Q: A valine on a helix of the target, a periplasmic protein from Kingella kingae, sits at the heart of this binding site.

The target sequence is: MLVAHVPAEAFSIRPNCDLRTLKLSVPQRVQLQLLRQHYKAESDRIVREIRNNRGGIELSGLFEKGMFDPTYARRVAYERYADEMAQTVEELRFYHDMYQILTPEQQKMWLNLCIKH

The starting minibinder, 87 residues long, is: MTWKEQLKLMSKEEIINIIIGLIEDLTDPEGEGGLEIFNRAFALLSGKTQRVLNKLMKGDKSMTYKEALEAAIEFIETLIAVKKAMQ

Here is the predicted structure of the unmutated complex.
């Protein structure tokens, strides 16, 4: 038995649902395709900027200190997860912008089916 | 900014992805009511645009930026017109 697995209660931003159930109009489908391309381009650009600016933190410096340095440790954690954090923000931006394309009825349906469980 | 203005700012590859995405969305057998709209719109497209779409459905992306952009605009305009006529 493995005891170290991550609990399933972790926040998930990927709704497990199909937008086709919302009966999108043709103009909405066009806007969604445009939005998908914008999101993809922005996500790729942001990840490249993070990787280009990454300072290359040397872990040995953290352990060589006589006392635990939480600021140093936090910086290491930021470097390790920066890409995933940025991609998460952009995914949330995509769903936020998609939500704005929907009618009030579709918005209610999307929230009930995909977010509010 | 209109969808047409947005397309004109995009690269050829982005425009192609939008055309392919719309085709896949409309022709999805698990989707709702898209295939009839696609078939009607395709029949109304110019021969030039039909050839572009046929290439893309076969995975052939050999076309100029102008050809991709013009095909996307005609395809989307025709989709909108067909859906409106069906109401």

How do the two meet?

A: That valine, V30, lies against binder residues W3, L22 and I76. Nearby, target L34 meets binder Q6, L7, M10 and I18, while acidic binder side chains form salt bridges with target R20 and R29. All structures and binding outcomes here are computed predictions, not measurements.

Q: Is the binder substitution L79V predicted to be an improvement or a regression?

A: A large regression from the parent sequence, meaning the best design so far. L79, in helix 5, only grazes target V26, and with valine there the binder cannot be placed reliably. The shorter, beta-branched side chain may weaken the helix or its packing.

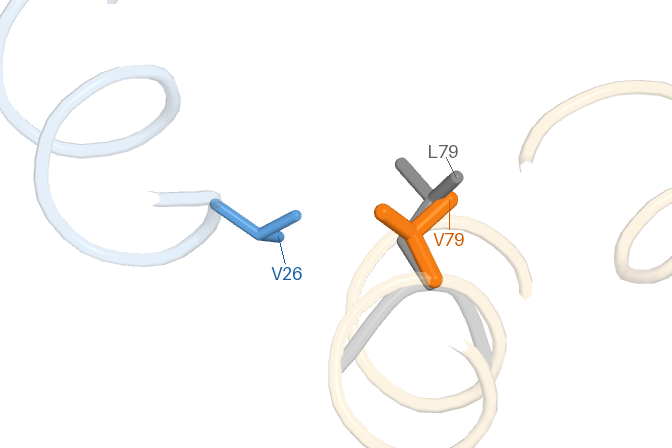
L79V laid onto the parent's pose near target V26, with the old side chain gray, the new one orange and target residues blue. In every panel, a dashed line is a polar contact in that particular model; the description keeps to bonds found in a majority of the models.

Q: Does the L7F variant retain less predicted affinity than the parent sequence?

A: Yes, it retains less. L7 in helix 1 rests against target L34, whereas the variant has no dependable bound structure. A rigid aromatic ring may fit poorly where two leucines meet.

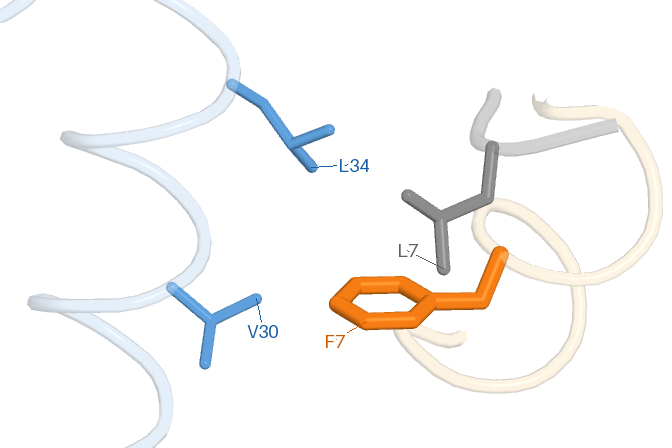
L7F with target V30 and L34.

Q: Which better describes N17H, a stronger predicted binder or a weaker one?

A: A weaker one. N17 in helix 2 lies against target Q37, and the histidine's contacts are uncertain. Its bulkier ring may be a poorer partner for glutamine than the small amide is.

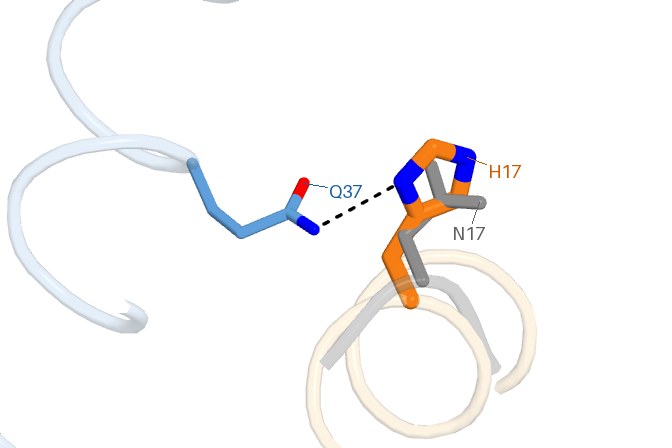
N17H beside target Q37.

Q: What is the expected consequence of W3F for target engagement?

A: Probably no change, so W3 stays. The tryptophan in helix 1 presses on target V30, while phenylalanine only brushes V30 and L34. The full bulk of the larger ring seems dispensable.

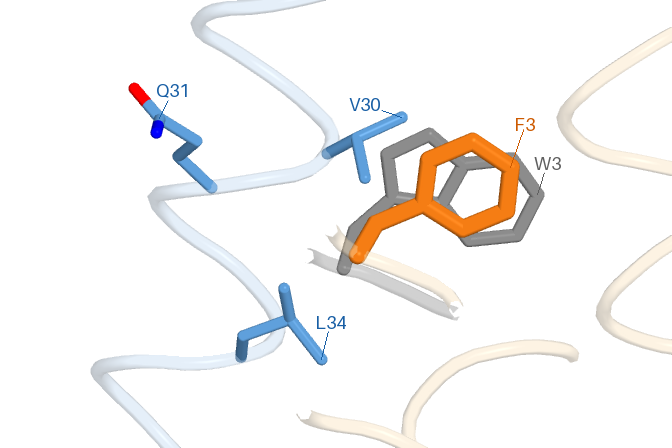
W3F with target V30, Q31 and L34.

Q: In modelled binding, is E30T an improvement or a regression?

A: Neither; it performs on par and is not kept. Loop residue E30 forms a salt bridge with target R20, which threonine hardly reaches. Binder D28 also pairs with that arginine in the parent sequence, perhaps making the E30 bridge redundant.

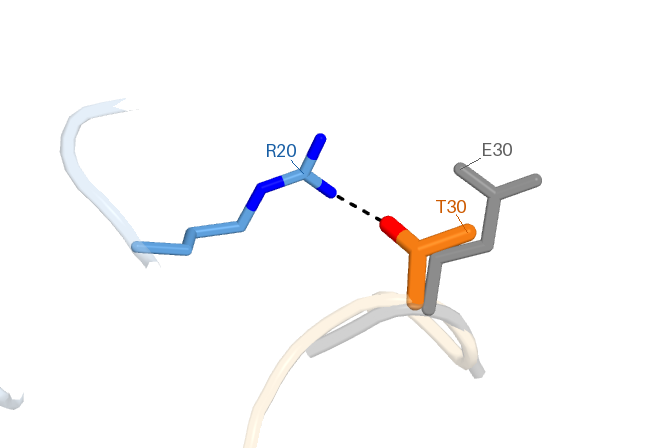
E30T beside target R20.

Q: Is I18Y predicted to retain less affinity?

A: Yes, far less. I18 in helix 2 nestles among target Q33, L34 and Q37, and no convincing arrangement emerges with tyrosine. The likely problem is a long, polar-tipped ring in a space suited to a compact hydrophobic group.

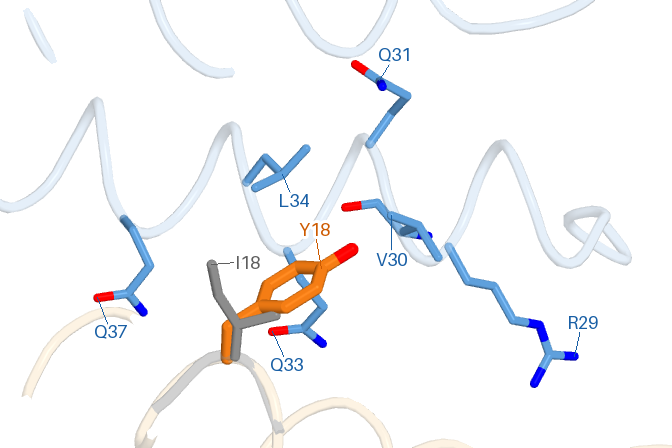
I18Y laid onto the parent's pose, with target residues including Q33, L34 and Q37.

Q: Does L79F come out as a stronger binder or a weaker one?

A: A weaker one, by prediction. Leucine's light touch on target V26 gives way to an uncertain binding mode. Since the smaller valine and the larger phenylalanine both lose ground, shape appears to matter here beyond hydrophobicity.

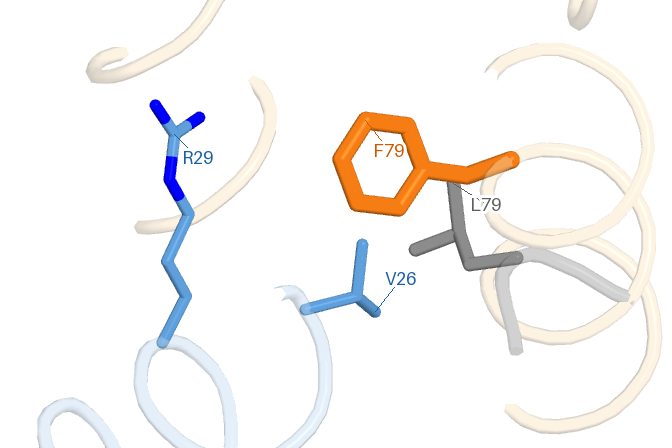
L79F with target V26 and R29.

Q: What should G31V do to engagement?

A: Probably strengthen it, and this variant becomes the parent sequence. Loop residue G31 scarcely meets target R20, but valine packs against it, and binder L22 gains contact with target R29. Arginine has a hydrocarbon stem beneath its charge, which may offer valine a useful surface. Replacing glycine may also steady the loop.

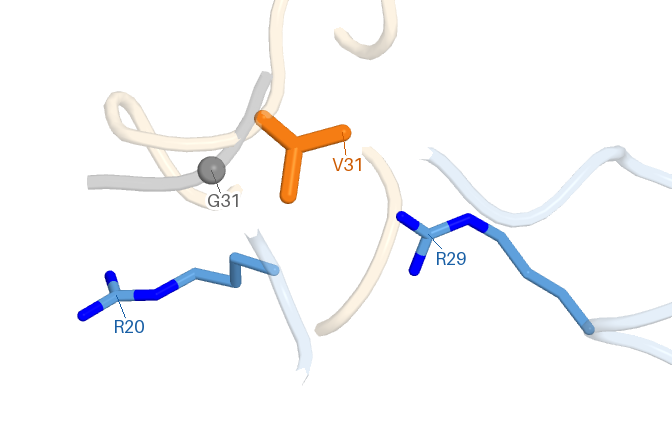
G31V with target R20 and R29.

Q: On this new parent, is L26E a predicted improvement or a regression?

A: A large regression. L26 in helix 2 just skims target R29, and the variant's placement is unresolved. Although glutamate could in principle pair with arginine, leucine may be supporting the binder's own packing, where a charge would be costly.

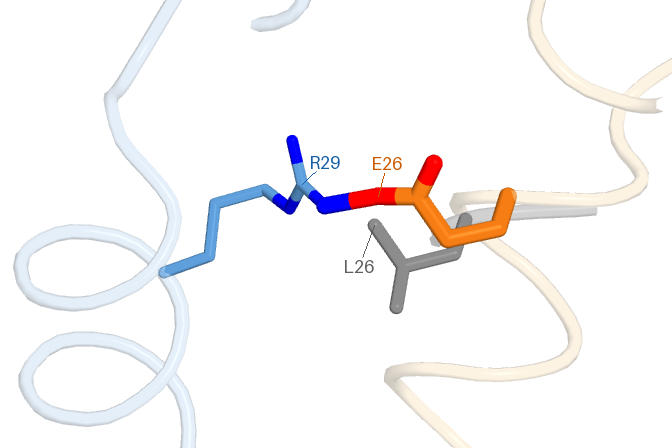
L26E beside target R29.

Q: Does E14I retain less computed affinity than the parent sequence?

A: Yes, much less. E14 in helix 2 leans on target Q37, while the isoleucine variant yields no trustworthy complex. A flexible polar side chain may suit that glutamine better than a branched hydrophobic one.

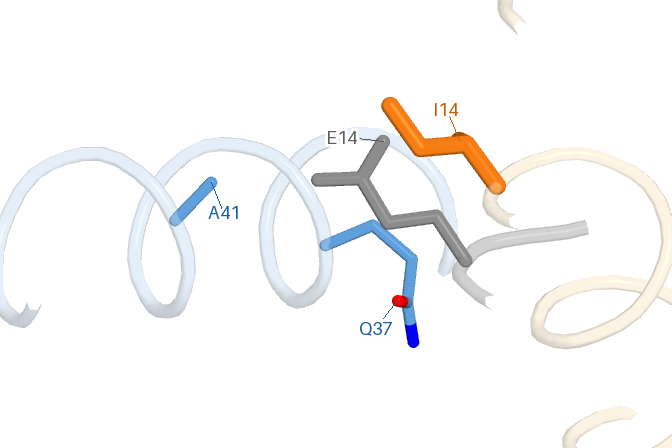
E14I with target Q37 and A41.

Q: Is L79R expected to bind more strongly or more weakly?

A: Far more weakly. Leucine sits at the fringe of target V26, and where arginine would sit is unclear. Together with valine and phenylalanine, this suggests a snug nonpolar space that tolerates neither a different shape nor a charge.

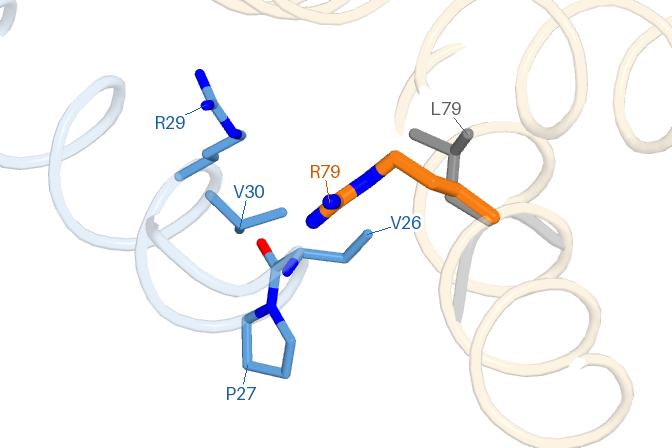
L79R laid onto the parent's pose, with target V26, P27, R29 and V30.

Q: What is the prediction for engagement with N17S?

A: Probably weaker engagement. In the current parent sequence, N17 both packs against target Q37 and hydrogen bonds to it; the serine variant has no settled pose. Serine may be too short and histidine too bulky to reproduce asparagine's fit.

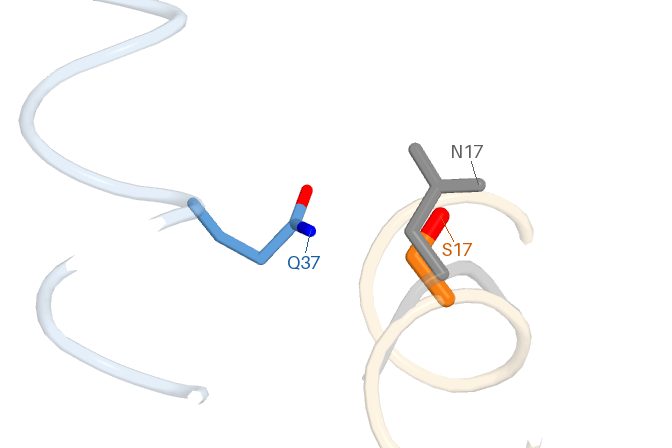
N17S beside target Q37.

Q: Is E14Q an improvement or a regression in predicted binding?

A: An improvement, and it joins G31V in the parent sequence. Glutamine lies against target Q37 just as glutamate does, so the contacts do not explain the gain. Given the isoleucine result, shedding the charge may help provided that length and polarity remain.

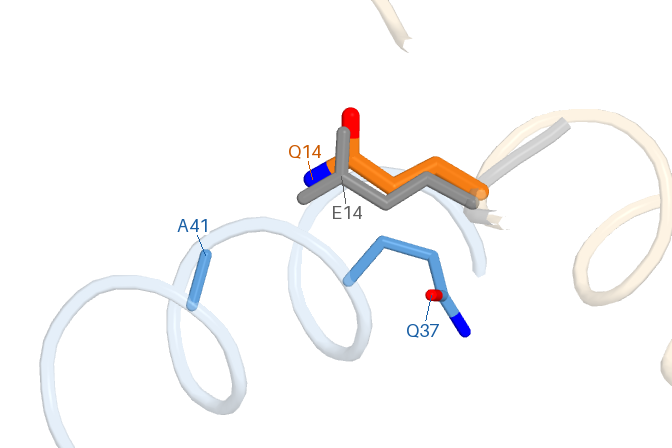
E14Q with target Q37 and A41.

Q: Does K83E retain less modelled affinity than that parent?

A: No, it holds more, and it is carried forward. K83 in helix 5 rests on target V26. Glutamate keeps that contact, adds target S25 and hydrogen bonds to the V26 backbone, while binder L79 settles more closely against V26. A carboxylate can accept a hydrogen bond from a backbone NH, as lysine's amine cannot, which plausibly explains the gain.

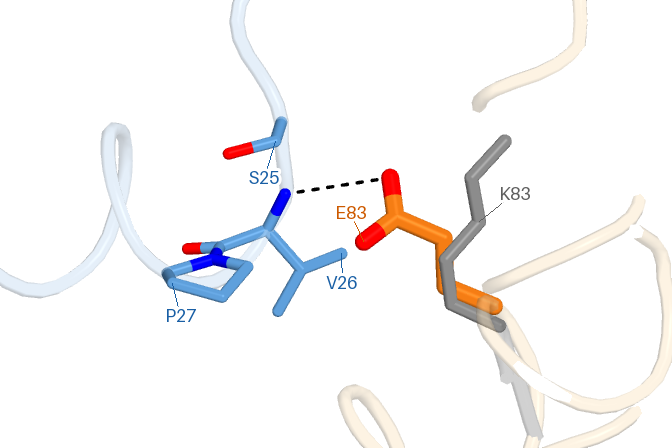
K83E with target S25, V26 and P27.

Q: Which describes Q6T, a stronger predicted binder or a weaker one?

A: Neither; it is equivalent, and Q6 stays. Both side chains lie against target L34 from helix 1, so threonine apparently supplies enough surface despite being shorter.

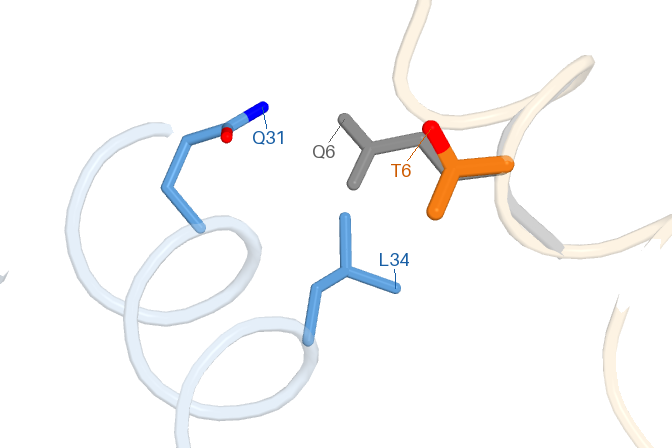
Q6T with target Q31 and L34.

Q: How is A43S expected to affect engagement?

A: Probably not at all, and the parent sequence is unchanged. Neither alanine nor serine at this helix 3 position makes lasting contact with the target, and the fold seems to accommodate the added hydroxyl.

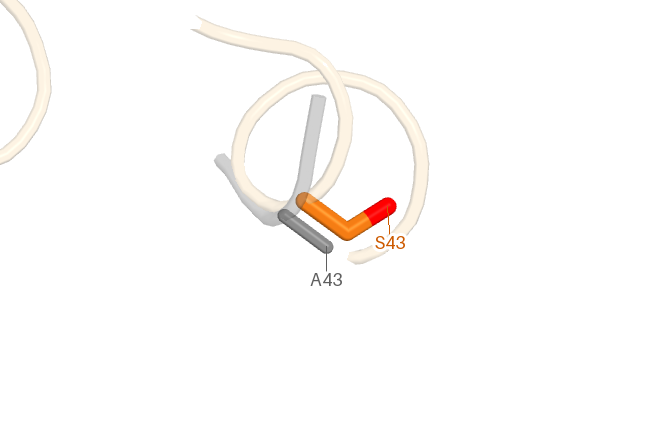
A43S, with no target residue close enough to be drawn.

Q: Is L22N a computed improvement or a regression?

A: A regression. L22 in helix 2 fits against target R29, V30 and Q33, all of which asparagine touches only faintly. A small polar amide probably cannot cover the valine and the neighboring side-chain stems as leucine does.

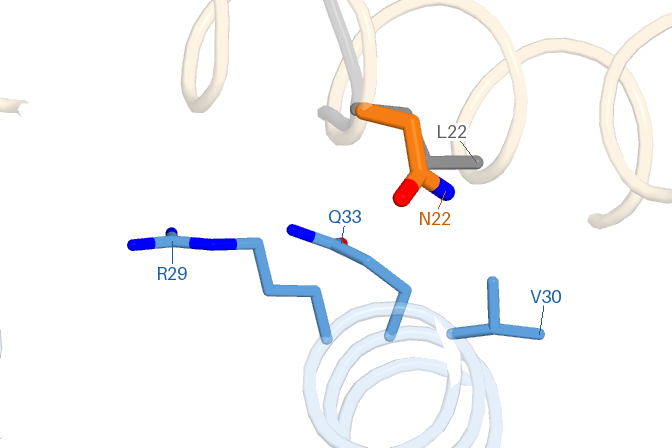
L22N with target R29, V30 and Q33.

Q: Which design comes out best overall?

A: The E14Q/G31V/K83E variant, which is predicted to bind far better than the start and has a confidently modelled interface.

Its sequence is: MTWKEQLKLMSKEQIINIIIGLIEDLTDPEVEGGLEIFNRAFALLSGKTQRVLNKLMKGDKSMTYKEALEAAIEFIETLIAVEKAMQ

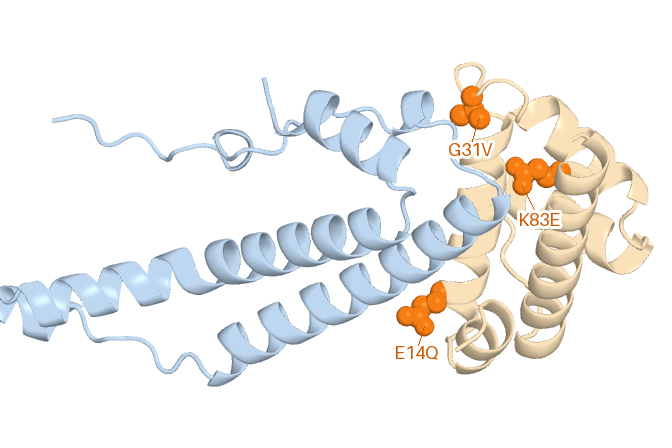
The whole final complex, with the target pale blue, the binder pale orange and the E14Q/G31V/K83E side chains as orange spheres.

Q: What does this target want from a binder?

A: The predictions favor a closely fitted hydrophobic center over target V26, V30 and L34, with aliphatic side chains at binder L7, I18, L22 and L79. Binder M10 and I76 contact this patch too, though neither is varied. L26 is worth keeping despite its slight contact.

Around that center, they favor neutral amides at binder positions 14 and 17 facing target Q37, valine at 31 against target R20, and glutamate at 83 to bond with the target's V26 backbone. Binder D25 and D28 form salt bridges with target R29 and R20 respectively, but their importance is untested. Binder positions 3, 6, 30 and 43 each tolerate the one alternative tried.

The changes they disfavor in the binder are aromatic rings at 7, 18 or 79, a shorter side chain at 79, charge at 26 or 79, a polar amide at 22, isoleucine at 14, and histidine or serine at 17.